Fitting a nanobody to a bacterial carrier domain

How do you cover a surface where greasy side chains sit right beside acids and hydroxyls? Burying methionine, valine and leucine is generally favorable, but polar groups that lose their water need new partners. That is the problem posed by this largely helical site on a carrier domain-containing protein from an Acidobacteriota bacterium.

Target: MEDLVPKIQKAFEAAFGIDPETITIDSTPSDIPAWDSMGHVQLASSLERIFGLSFDVEDLMEMEDVKKIVKVVQFKLGKVQRVEVREVELRGPTGPAVGTELTSD

Starting nanobody: EVQLQASGGGLVQAGGSLRLSCAASGSVLSIFNPAWYRQSPGKERELVAKSMFGKTDYADSVKGRFTISNDAAKNTVDLQMNSLKPEDTAVYYCNALLVVRGGGRVVLEDVWGQGTQVTVSS

Predicted starting complex, target first:
């Protein structure tokens, strides 16, 4: 399990301007006054930028604390990796790819 | 186009109660993460109560006296205000993240209601 907390801390700093070291796996909106309606949207946007992800509404509604943010981010990152791996497998030795790593002349 | 409409303000004696209501209208599927803020003359707007993911938090000055609640059937957010004090005199604002259907997608929109005046007399 890769430790995502340092990047999540950076997202909180970017969104709320707070000391990232105050954010832990146990952090919740109750601990963080800036984490309100607007703050949730801003935090989600920062997380998207830092992780290279896109959250849908269901993701935003699930991200209720840092533990849940970790779970949502892990799931989305696993999905991105799975898509990339599947694409390579489909285009492996039989693919028409133009002279790249799998079809070298 | 979605709106929040706050109501229920007025004049009340110290020790009395008021119930503020904030109604969502338009293509709103639900209200998400509502909050109430207040602002007294010459002061900054302050958080009074928020409900984030079903967990409620209150300013220390109102704990035990105010209760935020959400009525999904009516698409309203209420603030029950008991044991009112002159210090509670302010314009009260509701805010929420509205779940909105637009153009075949569901989106979240941060929306503020108009203020409603609460005046608590000695």
């Amino acid at each position: 399990m890769e430790d995502l907390v340092p990047k999540i801390q950076k997202a909180f700093e970017a969104a709320f301007g707070i000391d990232p070291e105050t954010i832990t796996i146990d952090s919740t909106p109750s601990d963080i006054p800036a984490w309100d309606s607007m703050g949730h949207v801003q935090l989600a946007s920062s997380l998207e930028r830092i992780f290279g992800l896109s959250f849908d509404v269901e993701d935003l509604m699930e991200m209720e604390d840092v533990k849940k943010i970790v779970k949502v981010v892990q799931f989305k990152l696993g999905k991105v990796q799975r898509v990339e791996v599947r694409e390579v497998e489909l285009r492996g030795p039989t693919g028409p790819a133009v002279g790249t790593e799998l079809t070298s002349d | 186009e979605v709106q929040l409409q706050a109501s229920g303000g007025g004049l009340v004696q110290a020790g009395g109660s008021l119930r503020l209501s904030c109604a969502a209208s338009g293509s709103v599927l639900s209200i998400f993460n509502p909050a109430w803020y207040r602002q007294s003359p010459g002061k900054e707007r302050e958080l009074v109560a928020k409900s984030m993911f079903g967990k409620t938090d209150y300013a220390d000055s109102v704990k035990g006296r105010f209760t935020i609640s959400n009525d999904a059937a009516k698409n309203t957010v209420d603030l029950q205000m008991n044991s009112l004090k002159p210090e509670d005199t302010a314009v009260y604002y509701c805010n929420a993240l509205l779940v909105v259907r637009g153009g075949g997608r569901v989106v979240l929109e941060d929306v503020w209601g108009q203020g409603t005046q609460v005046t608590v007399s000695s």

Every structure and outcome here is computed, with nothing measured at the bench. Residues are numbered sequentially along each chain, without an antibody scheme. Each trial makes replacements in the working design, the best binder so far.

1. Q: Does changing Val106 to Lys and Val107 to Lys weaken binding? A: No, it is predicted to strengthen it. Lys106 rests against target Val57 as the valine did, while position 107 still only grazes it. Positive charge may suit the nearby target Glu58, though the unchanged contacts single out neither replacement. Both carry forward.

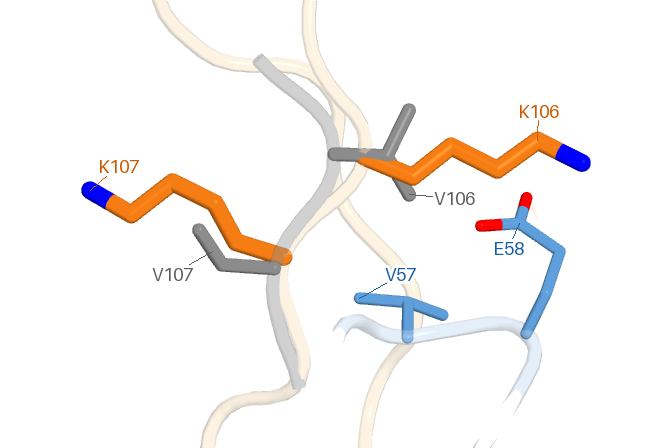
Val106 to Lys and Val107 to Lys near target Val57 and Glu58, with old side chains gray, new ones orange and target residues blue. Dashes in these pictures mark polar contacts in a single prediction; the text follows the consensus of the predictions, so the two can differ.

2. Q: Good or bad for binding: Lys107 to Glu with Leu108 to Trp? A: Neither, in the prediction. Trp108 covers target Val57 and Leu60 as leucine did, and position 107 remains peripheral. This edge seems to tolerate extra bulk together with a reversed charge. The working design stands.

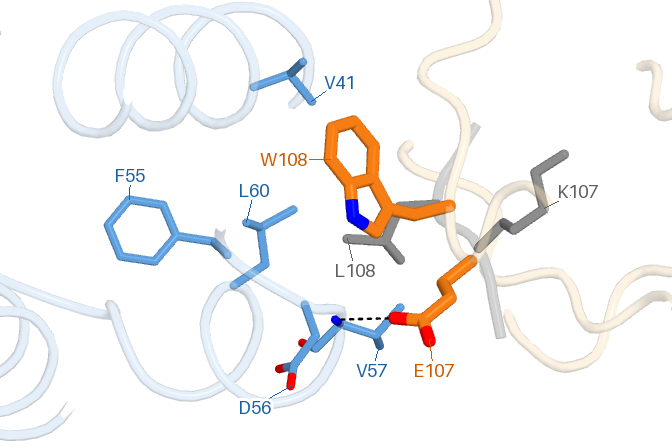
Lys107 to Glu and Leu108 to Trp near target Val57 and Leu60.

3. Q: Is the variant with Asn33 to Glu and Phe53 to Tyr a worse binder than the working design? A: Yes, it is predicted to be far worse. Asn33 brushed target Ser37 and His40, while Phe53 lay against target His40, Met61, Met63 and Glu64. The variant cannot be placed reliably, so its contacts offer no explanation. Both replacements are dropped.

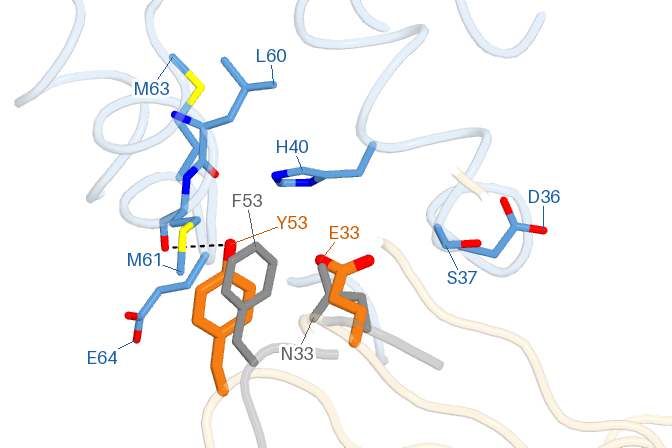
Asn33 to Glu and Phe53 to Tyr with target Ser37, His40 and Met61.

4. Q: Does Met52 to Phe make this a weaker binder? A: No, predicted binding is about the same. The ring keeps target Pro29, Trp35 and Asp36 and adds Ser37 and His40. However, the binder shifts, and its Tyr37 and Lys50 lose hydrogen bonds while its Lys55 gains one. Gains and losses may cancel, and Met52 stays.

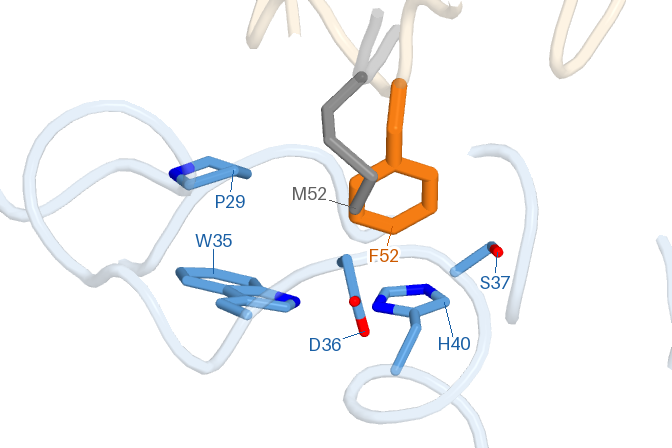
Met52 to Phe near target Pro29, Trp35 and His40.

5. Q: Is Phe53 to Val good or bad for binding? A: Bad, as modelled. Valine keeps target Glu64 but loses His40, Met61 and Met63. The smaller side chain probably leaves a gap that its neighbors do not fill, and it is rejected.

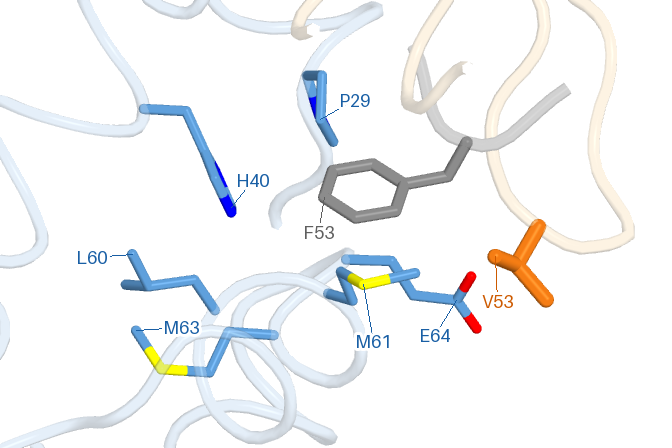
Phe53 to Val near target His40, Met61, Met63 and Glu64.

6. Q: Is the Asn33 to Ile variant worse at binding? A: No, it is predicted to be better. Where asparagine only skimmed target Ser37 and His40, isoleucine settles against them, and binder Val99 now reaches target Met61. A nonpolar side chain seems to fill this space more snugly. Ile33 joins the working design.

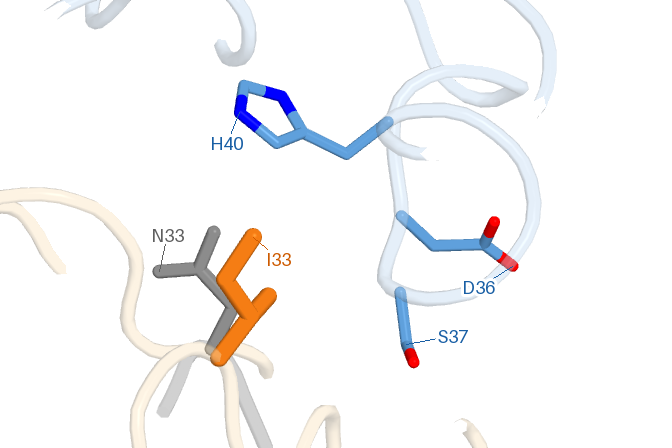
Asn33 to Ile near target Asp36, Ser37 and His40.

7. Q: Do Leu97 to Ile and Asp110 to Asn weaken binding? A: Yes, greatly, in the prediction. Position 97 loses target His40 and Val41, and both positions lose their hydrogen bonds to target Ser37. Isoleucine branches closer to the backbone than leucine and may fit poorly here, though the two effects are not separated. Neither replacement is kept.

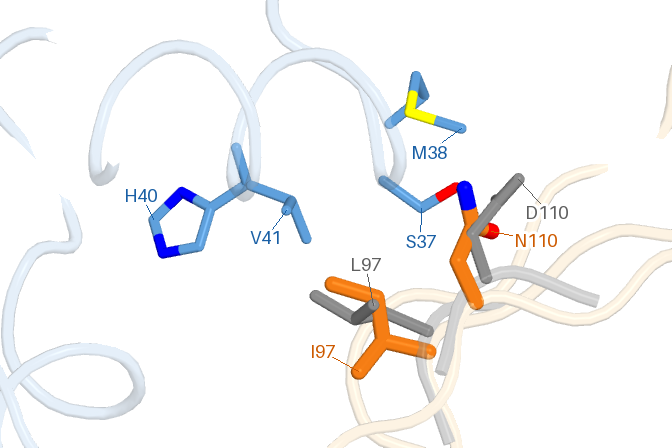
Leu97 to Ile and Asp110 to Asn near target Ser37, Met38 and Val41.

8. Q: Good or bad for binding: Leu108 to Met? A: Neither, as computed. Methionine retains target Val57 and Leu60 and reaches Met61, which binder Val99 gives up. That looks like an even trade of nonpolar contact, and Leu108 stays.

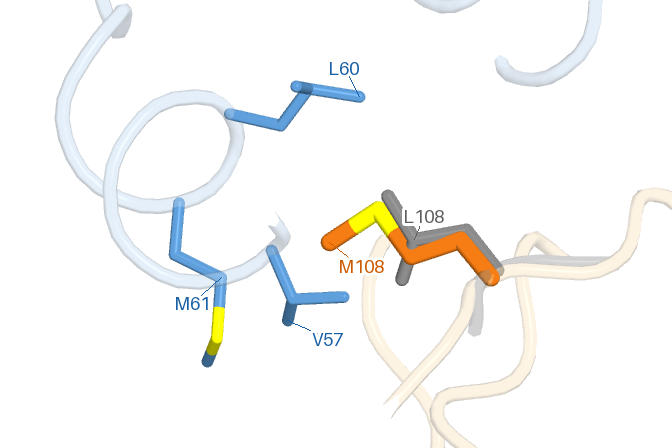
Leu108 to Met near target Val57, Leu60 and Met61.

9. Q: Is the variant with Ile33 to Glu and Asn95 to Met a poorer binder? A: Yes, predicted binding falls steeply. Glu33 holds target Ser37 but loses His40. Position 95 goes from grazing target Ser37 to lying against Met38, while binder Leu97 and Asp110 lose their hydrogen bonds to that serine. An acid near target Asp36 may be unwelcome, but Met95 could also be responsible. Both are discarded.

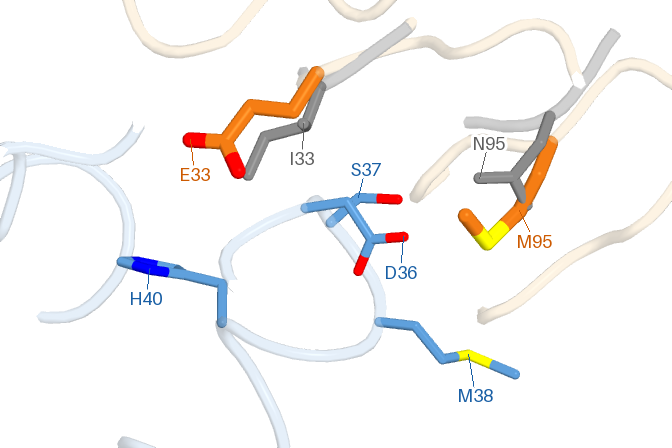
Ile33 to Glu and Asn95 to Met near target Asp36, Ser37, Met38 and His40.

10. Q: Does pairing Phe32 to Trp with Lys50 to Gly weaken binding? A: Yes, it is predicted to be much weaker. Tryptophan extends the contact with target Met61 to His40 and Leu60. Glycine, however, cannot make lysine's hydrogen bonds to the target backbone at Pro29 and Trp35, and binder Tyr37 and Asp57 lose their bonds to target Asp36 and Ser30. Losing this polar network plausibly outweighs the added coverage. The pair is dropped.

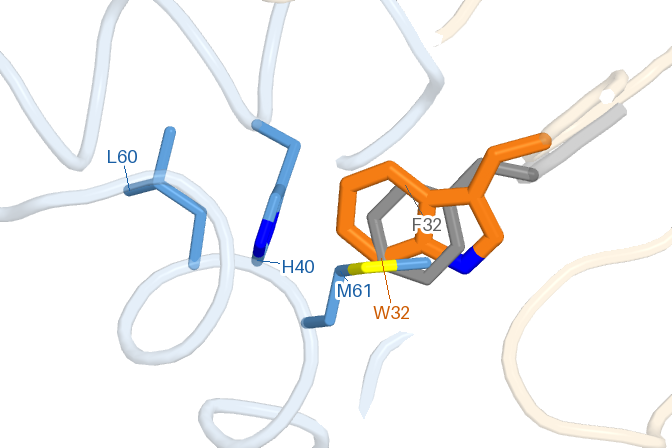
Phe32 to Trp near target His40, Leu60 and Met61.

11. Q: Is Ile33 to Leu good or bad for binding? A: It is predicted to be neither. Leucine meets target Ser37 and His40 as isoleucine did, suggesting either shape serves. Binder Asn95 gains a hydrogen bond to target Ser37 as binder Leu97 loses its own. Ile33 remains.

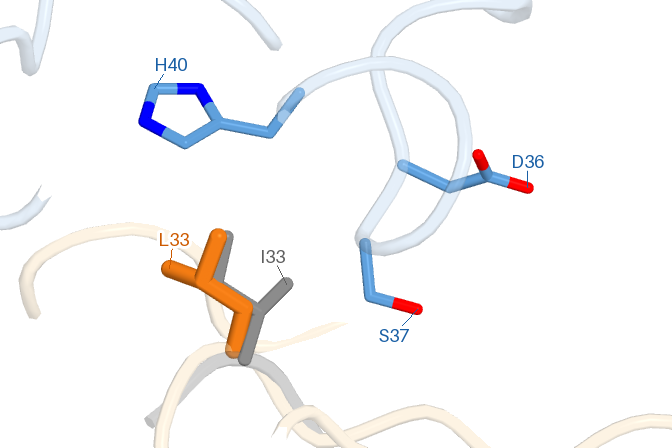
Ile33 to Leu near target Ser37 and His40.

12. Q: Is the Asp110 to Val variant worse at binding than the working design? A: No, it is modelled as roughly equivalent. Valine stays against target Met38 but cannot reproduce the hydrogen bond to target Ser37. Binder Leu97 also loses its bond to that serine, while binder Asn95 gains one, perhaps compensating. Asp110 is retained.

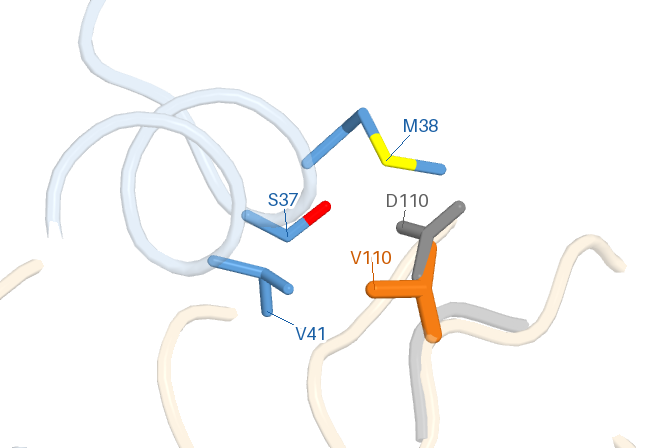
Asp110 to Val near target Ser37 and Met38.

13. Q: Do Asp57 to Thr and Ala96 to Leu make a weaker binder? A: Yes, according to the prediction. Thr57 loses aspartate's hydrogen bond and contact with target Ser30, and Leu96 only brushes target Ser37, where alanine's backbone made a hydrogen bond. Either loss could matter, and neither replacement goes forward.

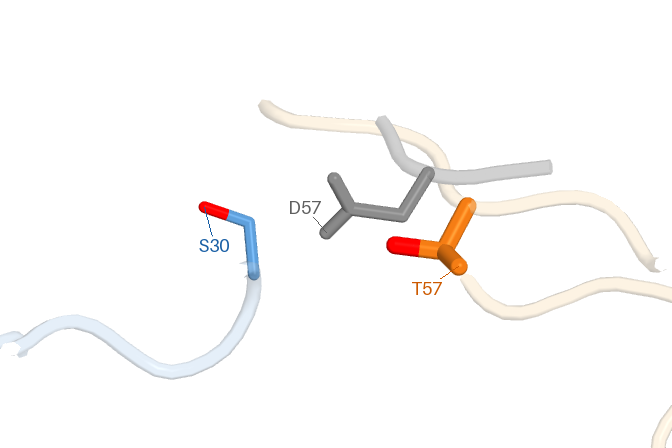
Asp57 to Thr near target Ser30.

14. Q: Good or bad for binding: Phe32 to Met with Asn95 to His? A: Very bad, as computed. Position 32 still meets target Met61, and position 95 still grazes target Ser37, now with Met38. Binder Leu97 and Val99 lose target His40 and Met61, but trial 11 tolerates those same losses, so the contacts do not explain the drop. The working design is unchanged.

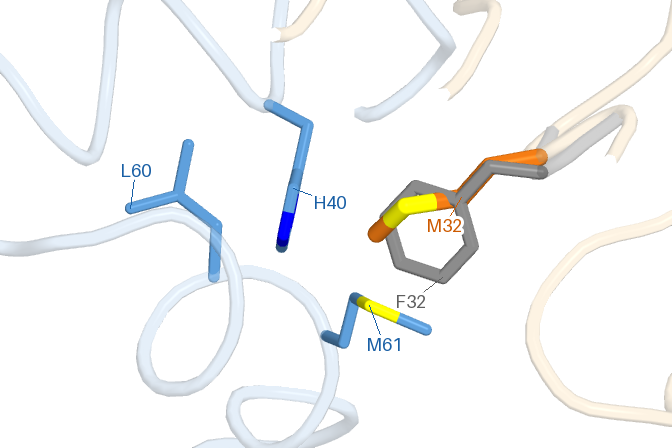
Phe32 to Met near target His40, Leu60 and Met61.

15. Q: Is the variant with Met52 to Phe and Phe53 to Gly worse at binding? A: No, it is predicted to be better. Phe52 keeps methionine's contacts with target Pro29, Trp35 and His40 and adds Glu64. Gly53 gives up its predecessor's broad contact, merely skimming target Glu64. Since Phe52 alone is neutral in trial 4, removing the neighboring ring may let it settle, although position 33 has also changed since then. Both carry forward.

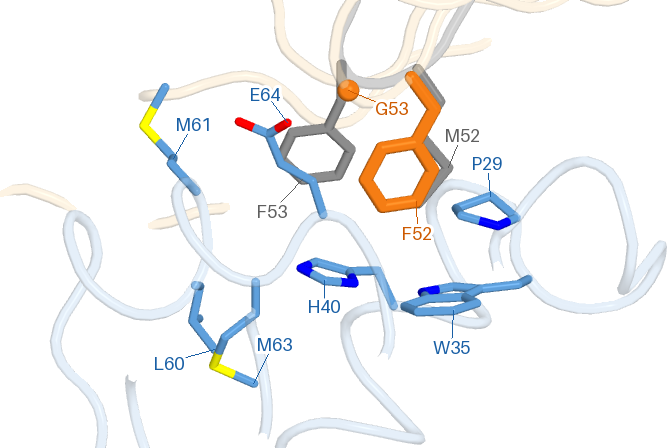
Met52 to Phe and Phe53 to Gly near target Pro29, Trp35, His40 and Glu64.

16. Q: Do Gly102 to Ser and Gly103 to Tyr weaken binding? A: No, expected binding is essentially unchanged. These CDR3 loop positions make no lasting target contact before or after, which probably explains the tolerance. The glycines stay.

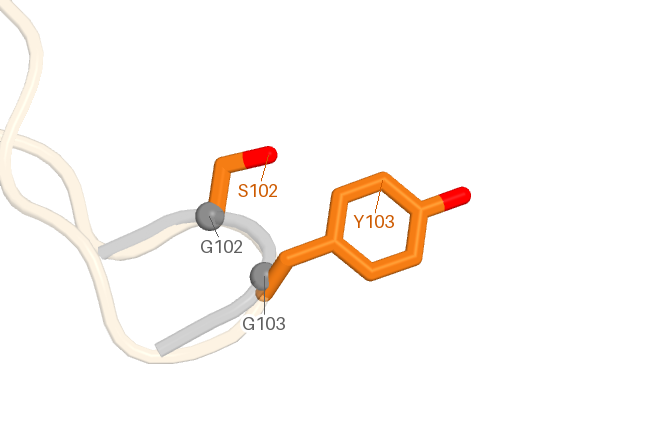
Gly102 to Ser and Gly103 to Tyr, with the old binder overlaid on the new pose and no target residue close enough to draw.

17. Q: Good or bad for binding: Lys50 to Met with Phe52 to Met? A: Bad, in the prediction. Met50 touches target Asp36 but lacks the amino group that bonded to the target backbone at Pro29 and Trp35. Met52 loses target Glu64, and binder Asp57 loses its bond to target Ser30. Both polar anchoring and ring packing may suffer, and the pair is rejected.

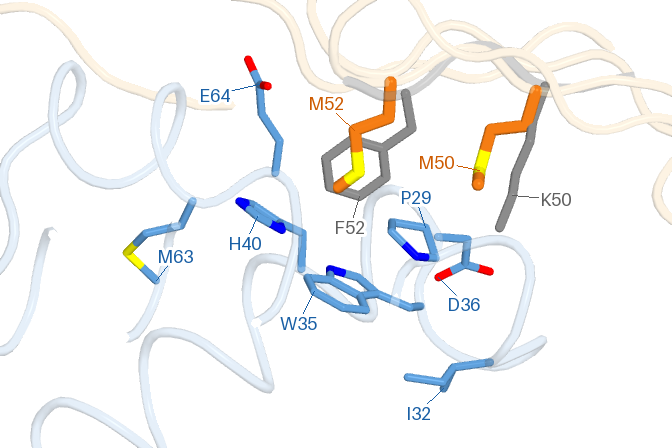
Lys50 to Met and Phe52 to Met near target Pro29, Trp35, Asp36 and Glu64.

The best design overall comes from trial 15 and carries Ile33, Phe52, Gly53, Lys106 and Lys107. It is predicted to bind far better than the starting nanobody, with a confidently modelled interface.

Final nanobody: EVQLQASGGGLVQAGGSLRLSCAASGSVLSIFIPAWYRQSPGKERELVAKSFGGKTDYADSVKGRFTISNDAAKNTVDLQMNSLKPEDTAVYYCNALLVVRGGGRKKLEDVWGQGTQVTVSS

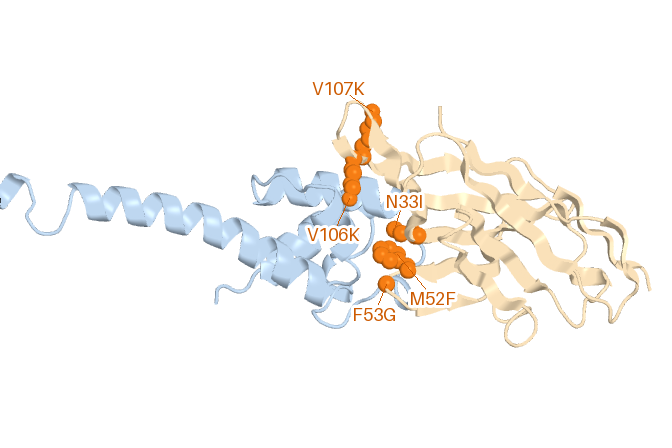
The final complex, with the target pale blue, the binder pale orange and side chains that differ from the start as orange spheres.

What does this target want from a binder? The predictions favor nonpolar packing around target His40, supplied by Ile or Leu at binder position 33, Leu at 97, and Phe at 52 paired with Gly at 53. Binder Phe32 and Val99 cover target Met61, while Leu, Met or Trp at 108 covers target Val57 and Leu60. The binder's Lys106 and Lys107 are favored as a pair, and in the final model Lys106 forms a salt bridge with target Glu58.

The predictions also favor keeping the binder's polar anchors: Lys50 to the target backbone, Tyr37 to target Asp36, Asp57 to target Ser30, and hydrogen bonds to target Ser37, whose partners can vary. They argue against Val53 beside Met52. With less certainty, because these replacements come in pairs, they also argue against putting Glu at 33, adding bulk at 95 or 96, and replacing Phe32, Lys50, Asp57 or Leu97.